User: One lysine stands out on this target, a DUF6197 family protein from Devosiaceae: it projects from a helix and meets two aspartates of an antibody Fv.

The target is: MMATVRENLIAAKALIDTPEKWGKGAYEPSPGCFCILGALFEASGRQTAYGAPYDAIERQLPWGNKSGIVKFNDAPETTHADIMALFDRAIAAQVEA

The starting Fv is: VH: QVQLVQSGAEVKKPGASVKVSCKASGYAFKYEISGWFRQAPGQGLEWIGDIFAKYRNTNYNEIFKGKATMTADTSTNTAYMELSSLRSEDTAVYYCSRINHGGIADYWGQGTLVTVSS VL: DIQMTQRPDSLSASVGDRVTMSCKSSQSLDTLNGGDSYLTWYQQKPGQPPKLLIYWADDRYSGVPDRFSGSGSGTDFTFTISSLQPEDIATYYCQNNIYGIFTFGQGTKVEIK

This is the structural model for those sequences.
């Protein structure tokens, strides 16, 4: 049975669900620490960071000056709480169907 | 200071193989993606593929599947790209690059000319 | 998969001139939230590797002079040199990396009159 987009997002979120597990600047900026793409990559079983879970996150990025996933993740003003809210929005968007 | 230093020029006959190396310094090579590109004389740039050094996960341009093989050695911070069954149209400068986590090729090696002639 | 077409193939301009070139993609390069685009501009001088200038359509890479800029969205992108300098003689390439696949335009060669 293949994992749903929602299940993949939940798994990725869990990998970075505390500030110590989340980072900026690389897929895995320090051991056991991931950016959004690193978390998606790990949750995919190290297959790819791209695909439907990536697209679900990208759709939920804050509209404003500009952002892509990595630009949002790495912005100096972006906090861990912002990352968790982003995942929560993406996960919530999957359940309406 | 990020540096990517490639192996020297190669002259090969059709049907041979070539292996180009790319030694990285100034960044955490193990945790980064290394990309490979080529440029035939007077032509534009073409992506061959990339490799995540730590996990050895590779992505290939479809036209290079079965032709190119990428590997990485994290103990020496060196990426490799091997082309098999060389033809004259494989004559090109081959570049390695660091592809950051945003998918941007921000640092490039100096290039390696591979000439395939009979 | 995604085709990138640059215009013109070459151009000639005087030192101090404003230089503009275009890049068109066969599909939208915009992010799904519509806030940005997967479009990069490189400069390549003869015998040298490409040098990153602009990424995300309009973000200037660190150390790149102010005279270089990018704009556009969707399928239509523009690269501008506000005041051409002698050292800007090069070929300029656009490139997209949407879906993790790298595709380049054919290049625009810039020369001094």
């Amino acid at each position: 049975m293949m994992a749903t987009v929602r299940e993949n997002l939940i798994a990725a979120k869990a990998l970075i669900d505390t500030p110590e597990k989340w980072g900026k600047g690389a897929y895995e900026p320090s051991p056991g620490c991931f950016c959004i793409l690193g978390a998606l990559f790990e949750a995919s079983g190290r297959q790819t960071a791209y695909g439907a879970p990536y697209d679900a996150i990208e759709r939920q990025l804050p509209w404003g000056n500009k952002s892509g996933i990595v630009k949002f993740n790495d912005a100096p003003e972006t906090t861990h709480a912002d990352i968790m809210a982003l995942f929560d929005r993406a996960i919530a968007a999957q359940v309406e169907a | 200071q990020v540096q990517l230093v490639q192996s020297g020029a190669e002259v090969k006959k059709p049907g041979a193989s070539v292996k180009v190396s790319c030694k990285a310094s100034g960044y955490a090579f193990k945790y980064e993606i290394s990309g490979w590109f080529r440029q035939a004389p007077g032509q534009g740039l073409e992506w061959i593929g990339d490799i995540f050094a730590k996990y050895r996960n590779t992505n290939y341009n479809e036209i290079f599947k079965g032709k190119a093989t990428m590997t990485a050695d994290t103990s020496t911070n060196t990426a490799y790209m091997e082309l098999s069954s060389l033809r004259s149209e494989d004559t090109a400068v081959y570049y390695c690059s660091r592809i950051n986590h945003g998918g941007i090729a921000d640092y490039w090696g100096q290039g390696t000319l591979v000439t395939v002639s009979s | 998969d995604i085709q990138m077409t640059q215009r013109p193939d070459s151009l000639s301009a005087s030192v101090g001139d404003r230089v503009t070139m275009s890049c068109k993609s066969s599909q939208s390069l915009d992010t799904l939230n519509g806030g940005d685009s997967y479009l990069t501009w490189y400069q390549q001088k003869p015998g040298q590797p490409p040098k990153l200038l602009i990424y995300w359509a309009d973000d200037r890479y660190s150390g790149v002079p102010d005279r270089f800029s990018g704009s556009g969205s969707g399928t239509d992108f523009t690269f501008t040199i506000s005041s051409l300098q002698p050292e800007d003689i090069a070929t300029y390439y656009c490139q997209n990396n949407i879906y993790g696949i790298f595709t380049f335009g054919q290049g625009t060669k810039v020369e001094i009159k």

How should I read changes to this antibody?

Reply: Every structure and outcome here comes from computation, with no laboratory measurement behind it. H: and L: mark the heavy and light chains, each numbered sequentially, and unprefixed residues are the target's. That lysine is K71, paired with L:D36 and L:D59. Each mutant builds on the running best and is compared with it.

User: Is L:Y38->W likely to make the binder stickier?

Reply: No, likely far less sticky. L:Y38, in CDR-L1, hydrogen-bonds to Y54 and E58 on a target helix. Tryptophan is bulkier and lacks the hydroxyl, which may explain why the complex can no longer be modelled reliably.

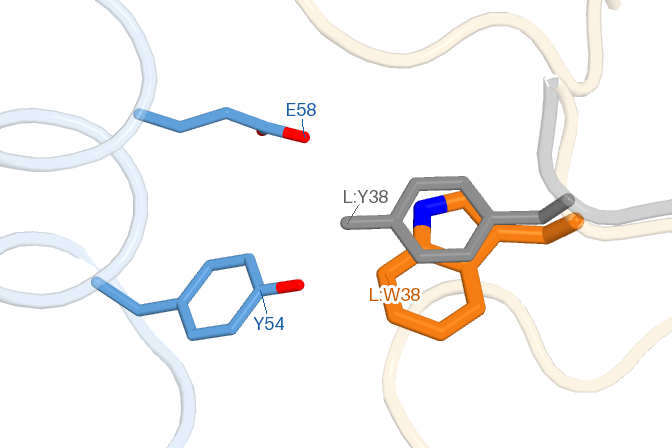
L:Y38->W beside Y54 and E58, with the old side chain gray, the new one orange and target residues blue. In every panel, a dashed line is a polar contact in that particular model; some don't hold up in repeat predictions, and the text doesn't count them.

User: What consequence does L:G35->A have for binding?

Reply: Predicted binding becomes much weaker. This CDR-L1 glycine only grazes W63, N65, K66 and S67, yet alanine leaves the antibody's placement uncertain. Perhaps there is no room for a methyl group.

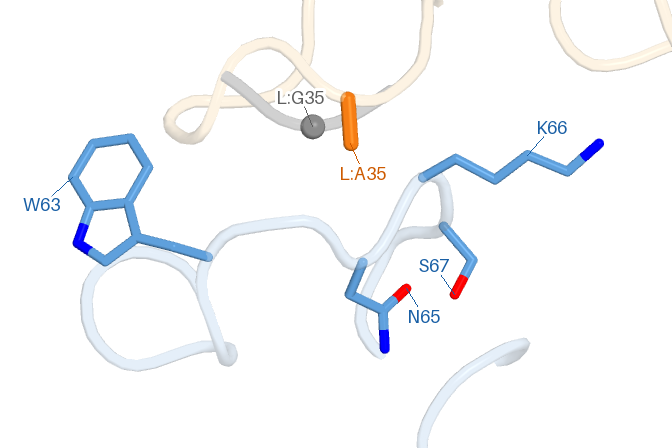
L:G35->A near W63, N65, K66 and S67.

User: Weaker or stronger: the binder with H:Y55->W and L:D36->G?

Reply: Much weaker, by prediction, with no dependable binding arrangement. H:Y55, in CDR-H2, hydrogen-bonds to E28 and E42 and leans against F41 and R46, while L:D36 forms a salt bridge with K71. The mutant removes both a hydroxyl and a charge, and either could matter.

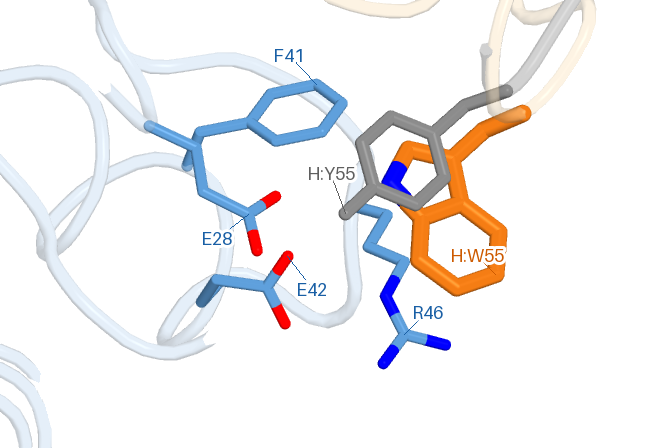
H:Y55->W with E28, F41, E42 and R46.

User: Does L:L32->Y strengthen binding?

Reply: No, modelled binding gets far weaker. L:L32 of CDR-L1 rests against D55, E58 and R59, and its backbone hydrogen-bonds to E58. The mutant finds no convincing fit, possibly because a long, rigid ring pushes the loop off this helix.

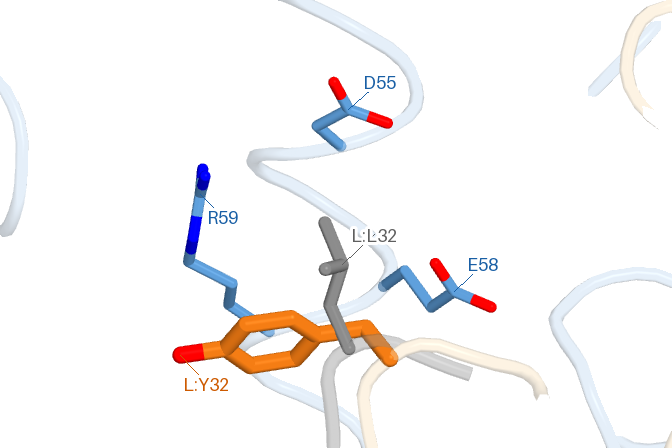
L:L32->Y against D55, E58 and R59.

User: Are L:N33->Q and L:Y38->K likely to make it stickier?

Reply: No, likely much less sticky, and the modelled complex becomes unreliable. L:N33 lies against L61, and glutamine lengthens it. Lysine could in principle pair with E58, but it lacks the ring that positions tyrosine's hydroxyl. The two effects cannot be separated.

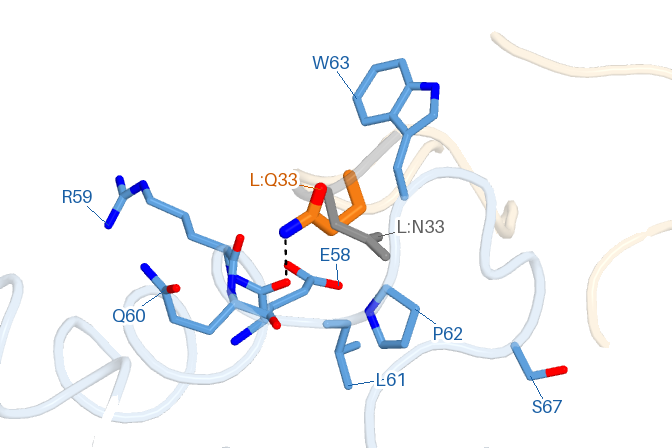
L:N33->Q near the target stretch from E58 to W63, and S67.

User: What does L:G34->A do to binding?

Reply: Binding is expected to become far weaker, with the docking left in doubt. L:G34 has no consistent target contact, so contacts don't explain this. CDR-L1 may need a backbone shape that glycine adopts more easily.

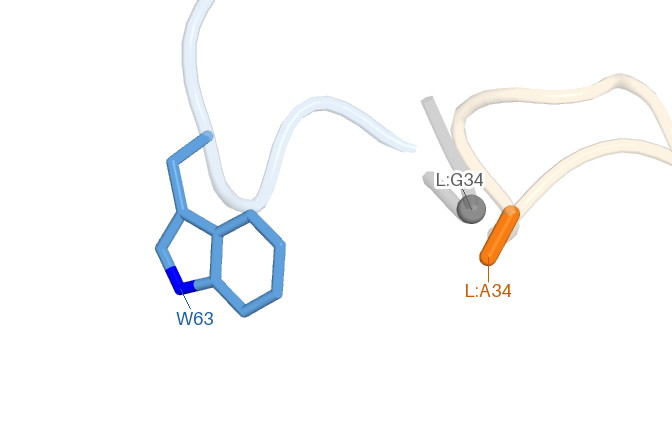
L:G34->A near W63.

User: Weaker or stronger with L:Y38->L?

Reply: Much weaker in the prediction, which settles on no trustworthy complex. Leucine stays hydrophobic but cannot hydrogen-bond to Y54 or E58. Since a smaller side chain also loses, excess bulk is unlikely to be the whole problem here.

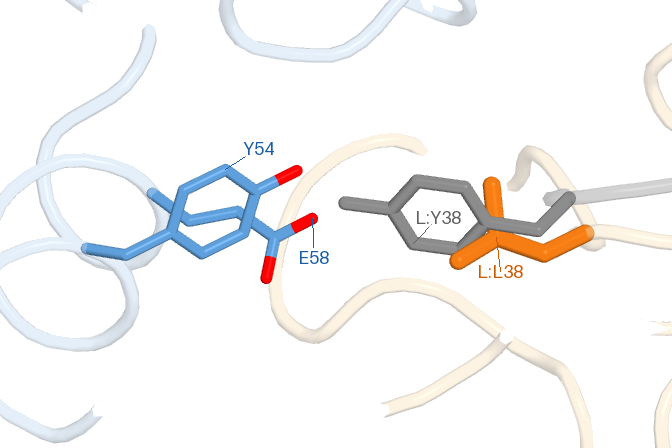
L:Y38->L beside Y54 and E58.

User: Does H:E32->Y strengthen binding?

Reply: Yes, it strengthens predicted binding, and this mutant becomes the running best. In CDR-H1, the glutamate brushes A26 and the tyrosine brushes G25, too little to explain the gain. Removing a negative charge near a surface carrying E28 and D74 may help.

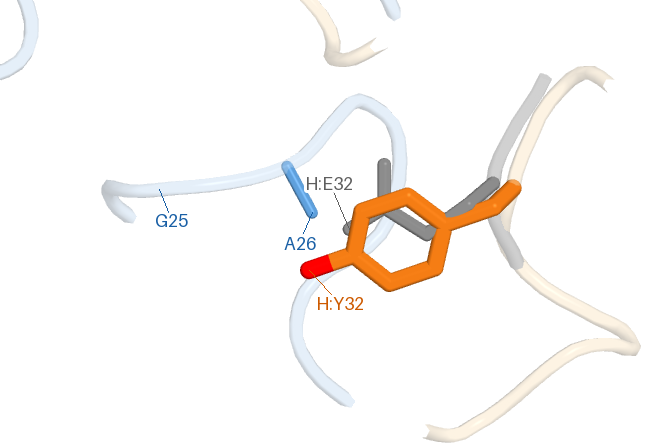
H:E32->Y near G25 and A26.

User: Is H:N57->S likely to make the binder stickier?

Reply: Yes, likely stickier, so it joins H:Y32 in the running best. The CDR-H2 asparagine lies against F41; the shorter serine hydrogen-bonds to the backbone of R46. H:I33 gains contact with Y27, H:Y55 with E42 and H:H101 with C35, although H:Y55 loses its bond to E28 and L:Y38 some packing against E58. A smaller residue may let the heavy chain settle closer.

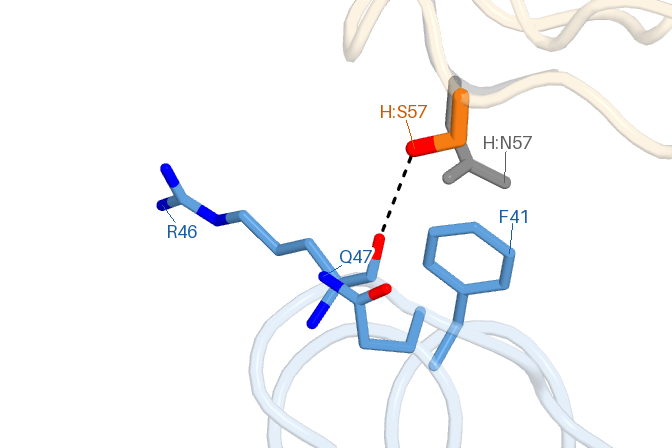
H:N57->S with F41, R46 and Q47.

User: What consequence does H:H101->K have?

Reply: Computed binding becomes far weaker, and the binder has no clear position. This CDR-H3 histidine nestles among G25, A26, Y27, C35, V70 and D74, hydrogen-bonding to D74 and the G25 backbone. Lysine might complement D74, but a flexible charged chain probably cannot fill that niche like a flat ring.

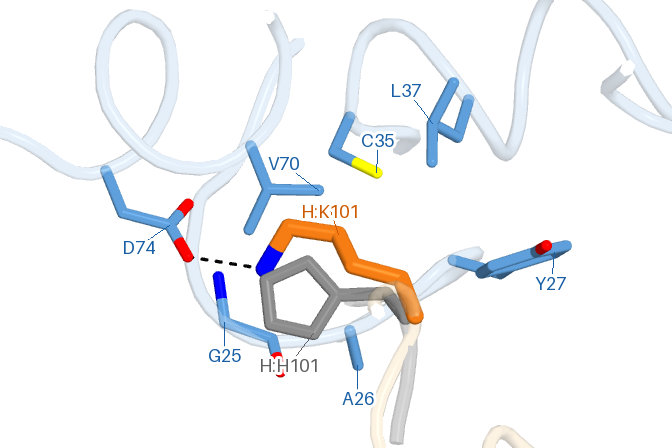
H:H101->K among G25, A26, Y27, C35, V70 and D74.

User: Weaker or stronger: H:Y55->R with L:D59->N?

Reply: Much weaker, as modelled, with no credible docking. Arginine gives up the aromatic ring that lies against F41, E42 and R46, and may repel R46. Asparagine in CDR-L2 removes the charge behind a salt bridge to K71. Neither can be blamed alone.

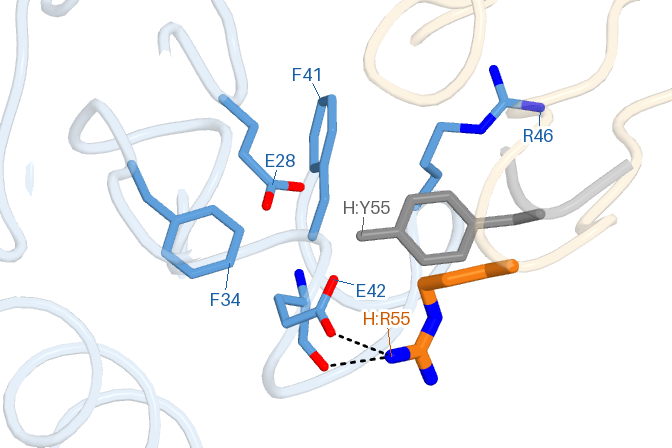
H:Y55->R with E28, F41, E42 and R46.

User: Do L:L32->I and L:Y99->R strengthen binding?

Reply: Yes, they are predicted to strengthen it, and both enter the running best. Isoleucine keeps leucine's contacts with D55, E58 and R59, including the backbone bond to E58. In CDR-L3, arginine only skims Y50, as tyrosine does. The contacts don't account for the gain, and neither replacement can take sole credit.

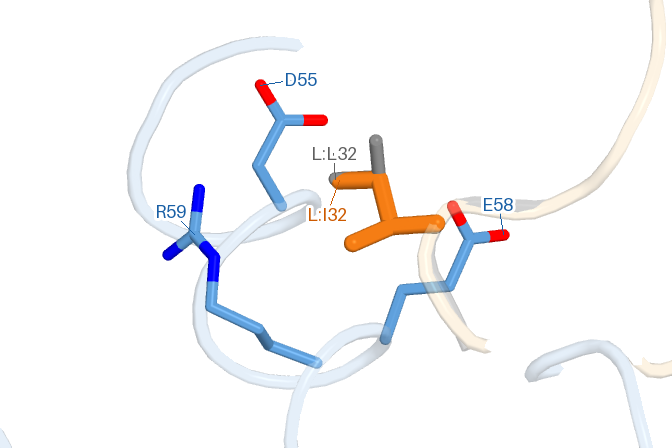
L:L32->I against D55, E58 and R59.

User: Is H:N100->W likely to make it stickier?

Reply: No, likely far less sticky. The CDR-H3 asparagine hardly meets Y27, whereas tryptophan presses against V70. But neighboring H:H101 loses packing with C35 and D74, despite a bond gained to the G25 backbone, and H:Y55 loses packing with E42. The large ring seems to unseat the histidine.

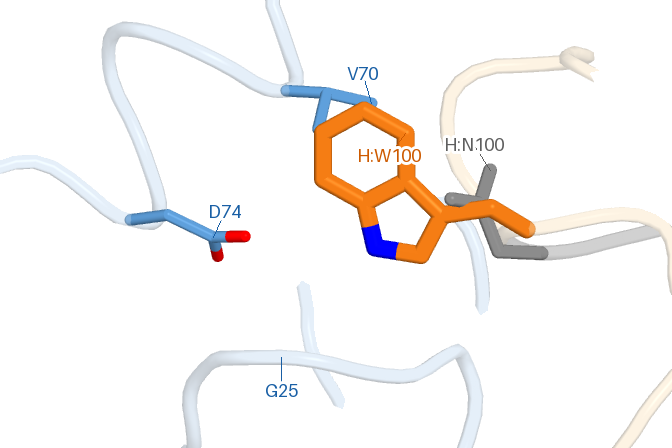
H:N100->W near G25, V70 and D74.

User: What consequence does L:Y38->W have in the current running best?

Reply: Predicted binding again becomes much weaker. This time the tryptophan can be placed, lying against Y54, but the hydrogen bonds to Y54 and E58 are gone. Heavy-chain contacts with F41, E42 and C35 also slip. Aromatic packing apparently cannot substitute for the hydroxyl.

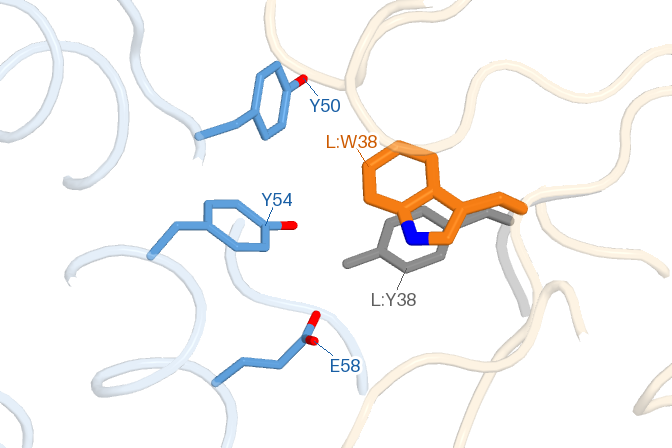
L:Y38->W with Y50, Y54 and E58.

User: Weaker or stronger with L:D36->S and L:Y38->N?

Reply: Far weaker, the prediction says. Serine keeps contact with S67 and hydrogen-bonds to the K66 backbone, but forfeits the K71 salt bridge. Asparagine, though polar, makes no lasting contact and is presumably too short to reach Y54 and E58. Either loss could contribute.

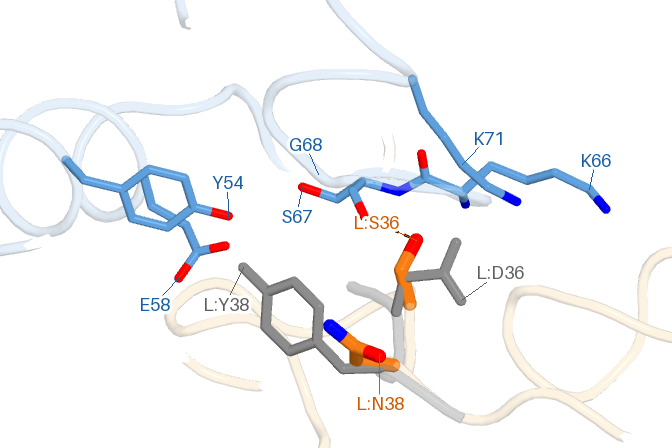
L:D36->S and L:Y38->N with Y54, E58, K66, S67 and K71.

User: Does L:G100->D strengthen binding?

Reply: No, computed binding gets much weaker. The CDR-L3 glycine scarcely reaches Y50; aspartate rests against it, and so now does L:R99. H:Y55 and H:H101 gain hydrogen bonds to E28 and G25, yet heavy-chain packing with Y27, E42 and C35 is lost. The added side chain may tilt the antibody out of its better fit.

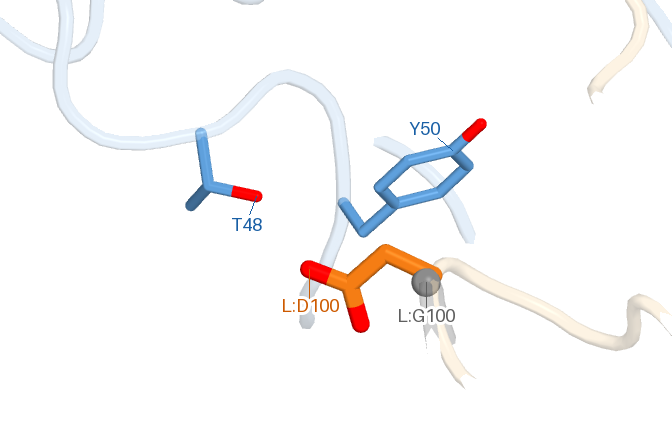
L:G100->D near T48 and Y50.

User: Is H:Y55->M likely to make the binder stickier?

Reply: No, likely much less sticky, with no well-defined complex. Methionine offers neither the flat ring that meets F41 and R46 nor the hydroxyl that bonds to E42. Made alone, this replacement suggests the tyrosine matters in its own right.

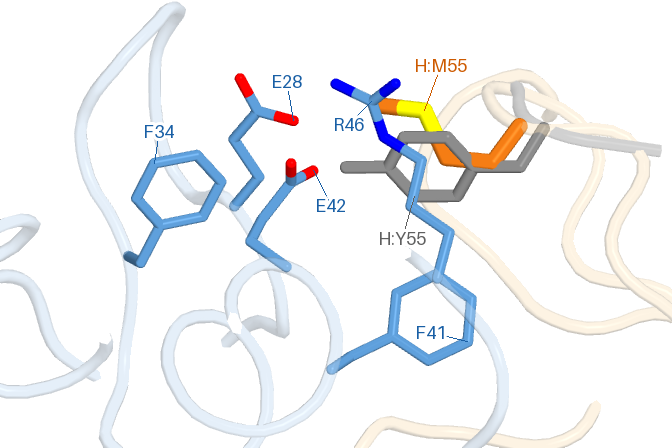
H:Y55->M with E28, F41, E42 and R46.

User: What consequence do H:I33->A and H:S57->Q have?

Reply: Binding is expected to become far weaker. Alanine in CDR-H1 loses isoleucine's contact with Y27. Glutamine touches F41, as serine does, but hydrogen-bonds to the backbone of Q47 instead of R46. Packing of H:Y55 with E42 and H:H101 with C35 also goes. A cavity, a longer side chain or both may loosen the fit.

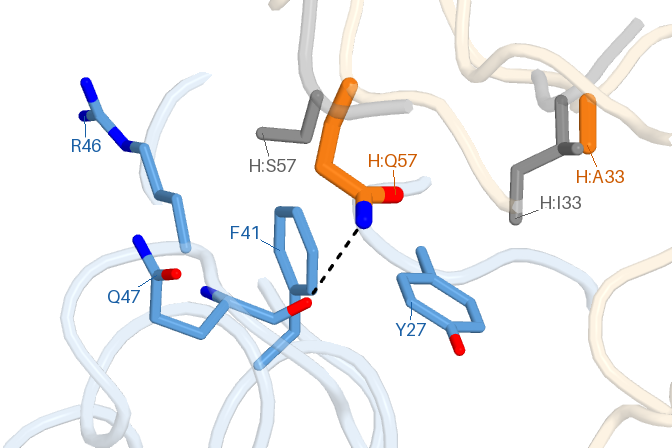
H:I33->A and H:S57->Q with Y27, F41, R46 and Q47.

User: Which design comes out best overall?

Reply: The one carrying H:E32->Y, H:N57->S, L:L32->I and L:Y99->R. Its interface is modelled with confidence, and it is predicted to bind far better than the starting antibody.

Its sequence is: VH: QVQLVQSGAEVKKPGASVKVSCKASGYAFKYYISGWFRQAPGQGLEWIGDIFAKYRSTNYNEIFKGKATMTADTSTNTAYMELSSLRSEDTAVYYCSRINHGGIADYWGQGTLVTVSS VL: DIQMTQRPDSLSASVGDRVTMSCKSSQSLDTINGGDSYLTWYQQKPGQPPKLLIYWADDRYSGVPDRFSGSGSGTDFTFTISSLQPEDIATYYCQNNIRGIFTFGQGTKVEIK

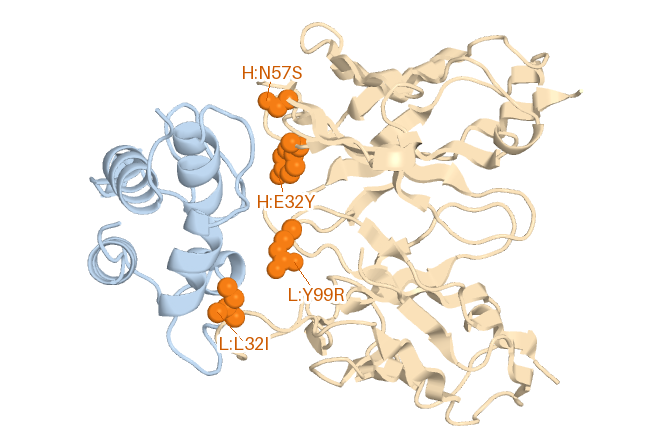
The whole final complex, with the target pale blue, the binder pale orange and side chains that differ from the start as orange spheres.

User: What does this target want from a binder?

Reply: The predictions favor three well-placed rings: histidine at H:101 between the G25 to Y27 loop and D74, tyrosine at H:55 against F41, E42 and R46, and tyrosine at L:38 bonding to Y54 and E58. Around them, they favor a small serine at H:57 reaching the R46 backbone, a branched aliphatic residue at L:32 against the E58 helix, and tyrosine over glutamate at H:32. Arginine at L:99 is supported only together with isoleucine at L:32.

The best design also holds Y27 with H:I33 and H:F52, pairs H:K54 with E28, and meets K71 with L:D36 and L:D59, though none of these is tested alone.

The predictions argue against replacing the three rings, putting large aromatics at L:32 or H:100, or adding side chains at the glycines L:34, L:35 and L:100, where even a position with little target contact can carry a large modelled cost.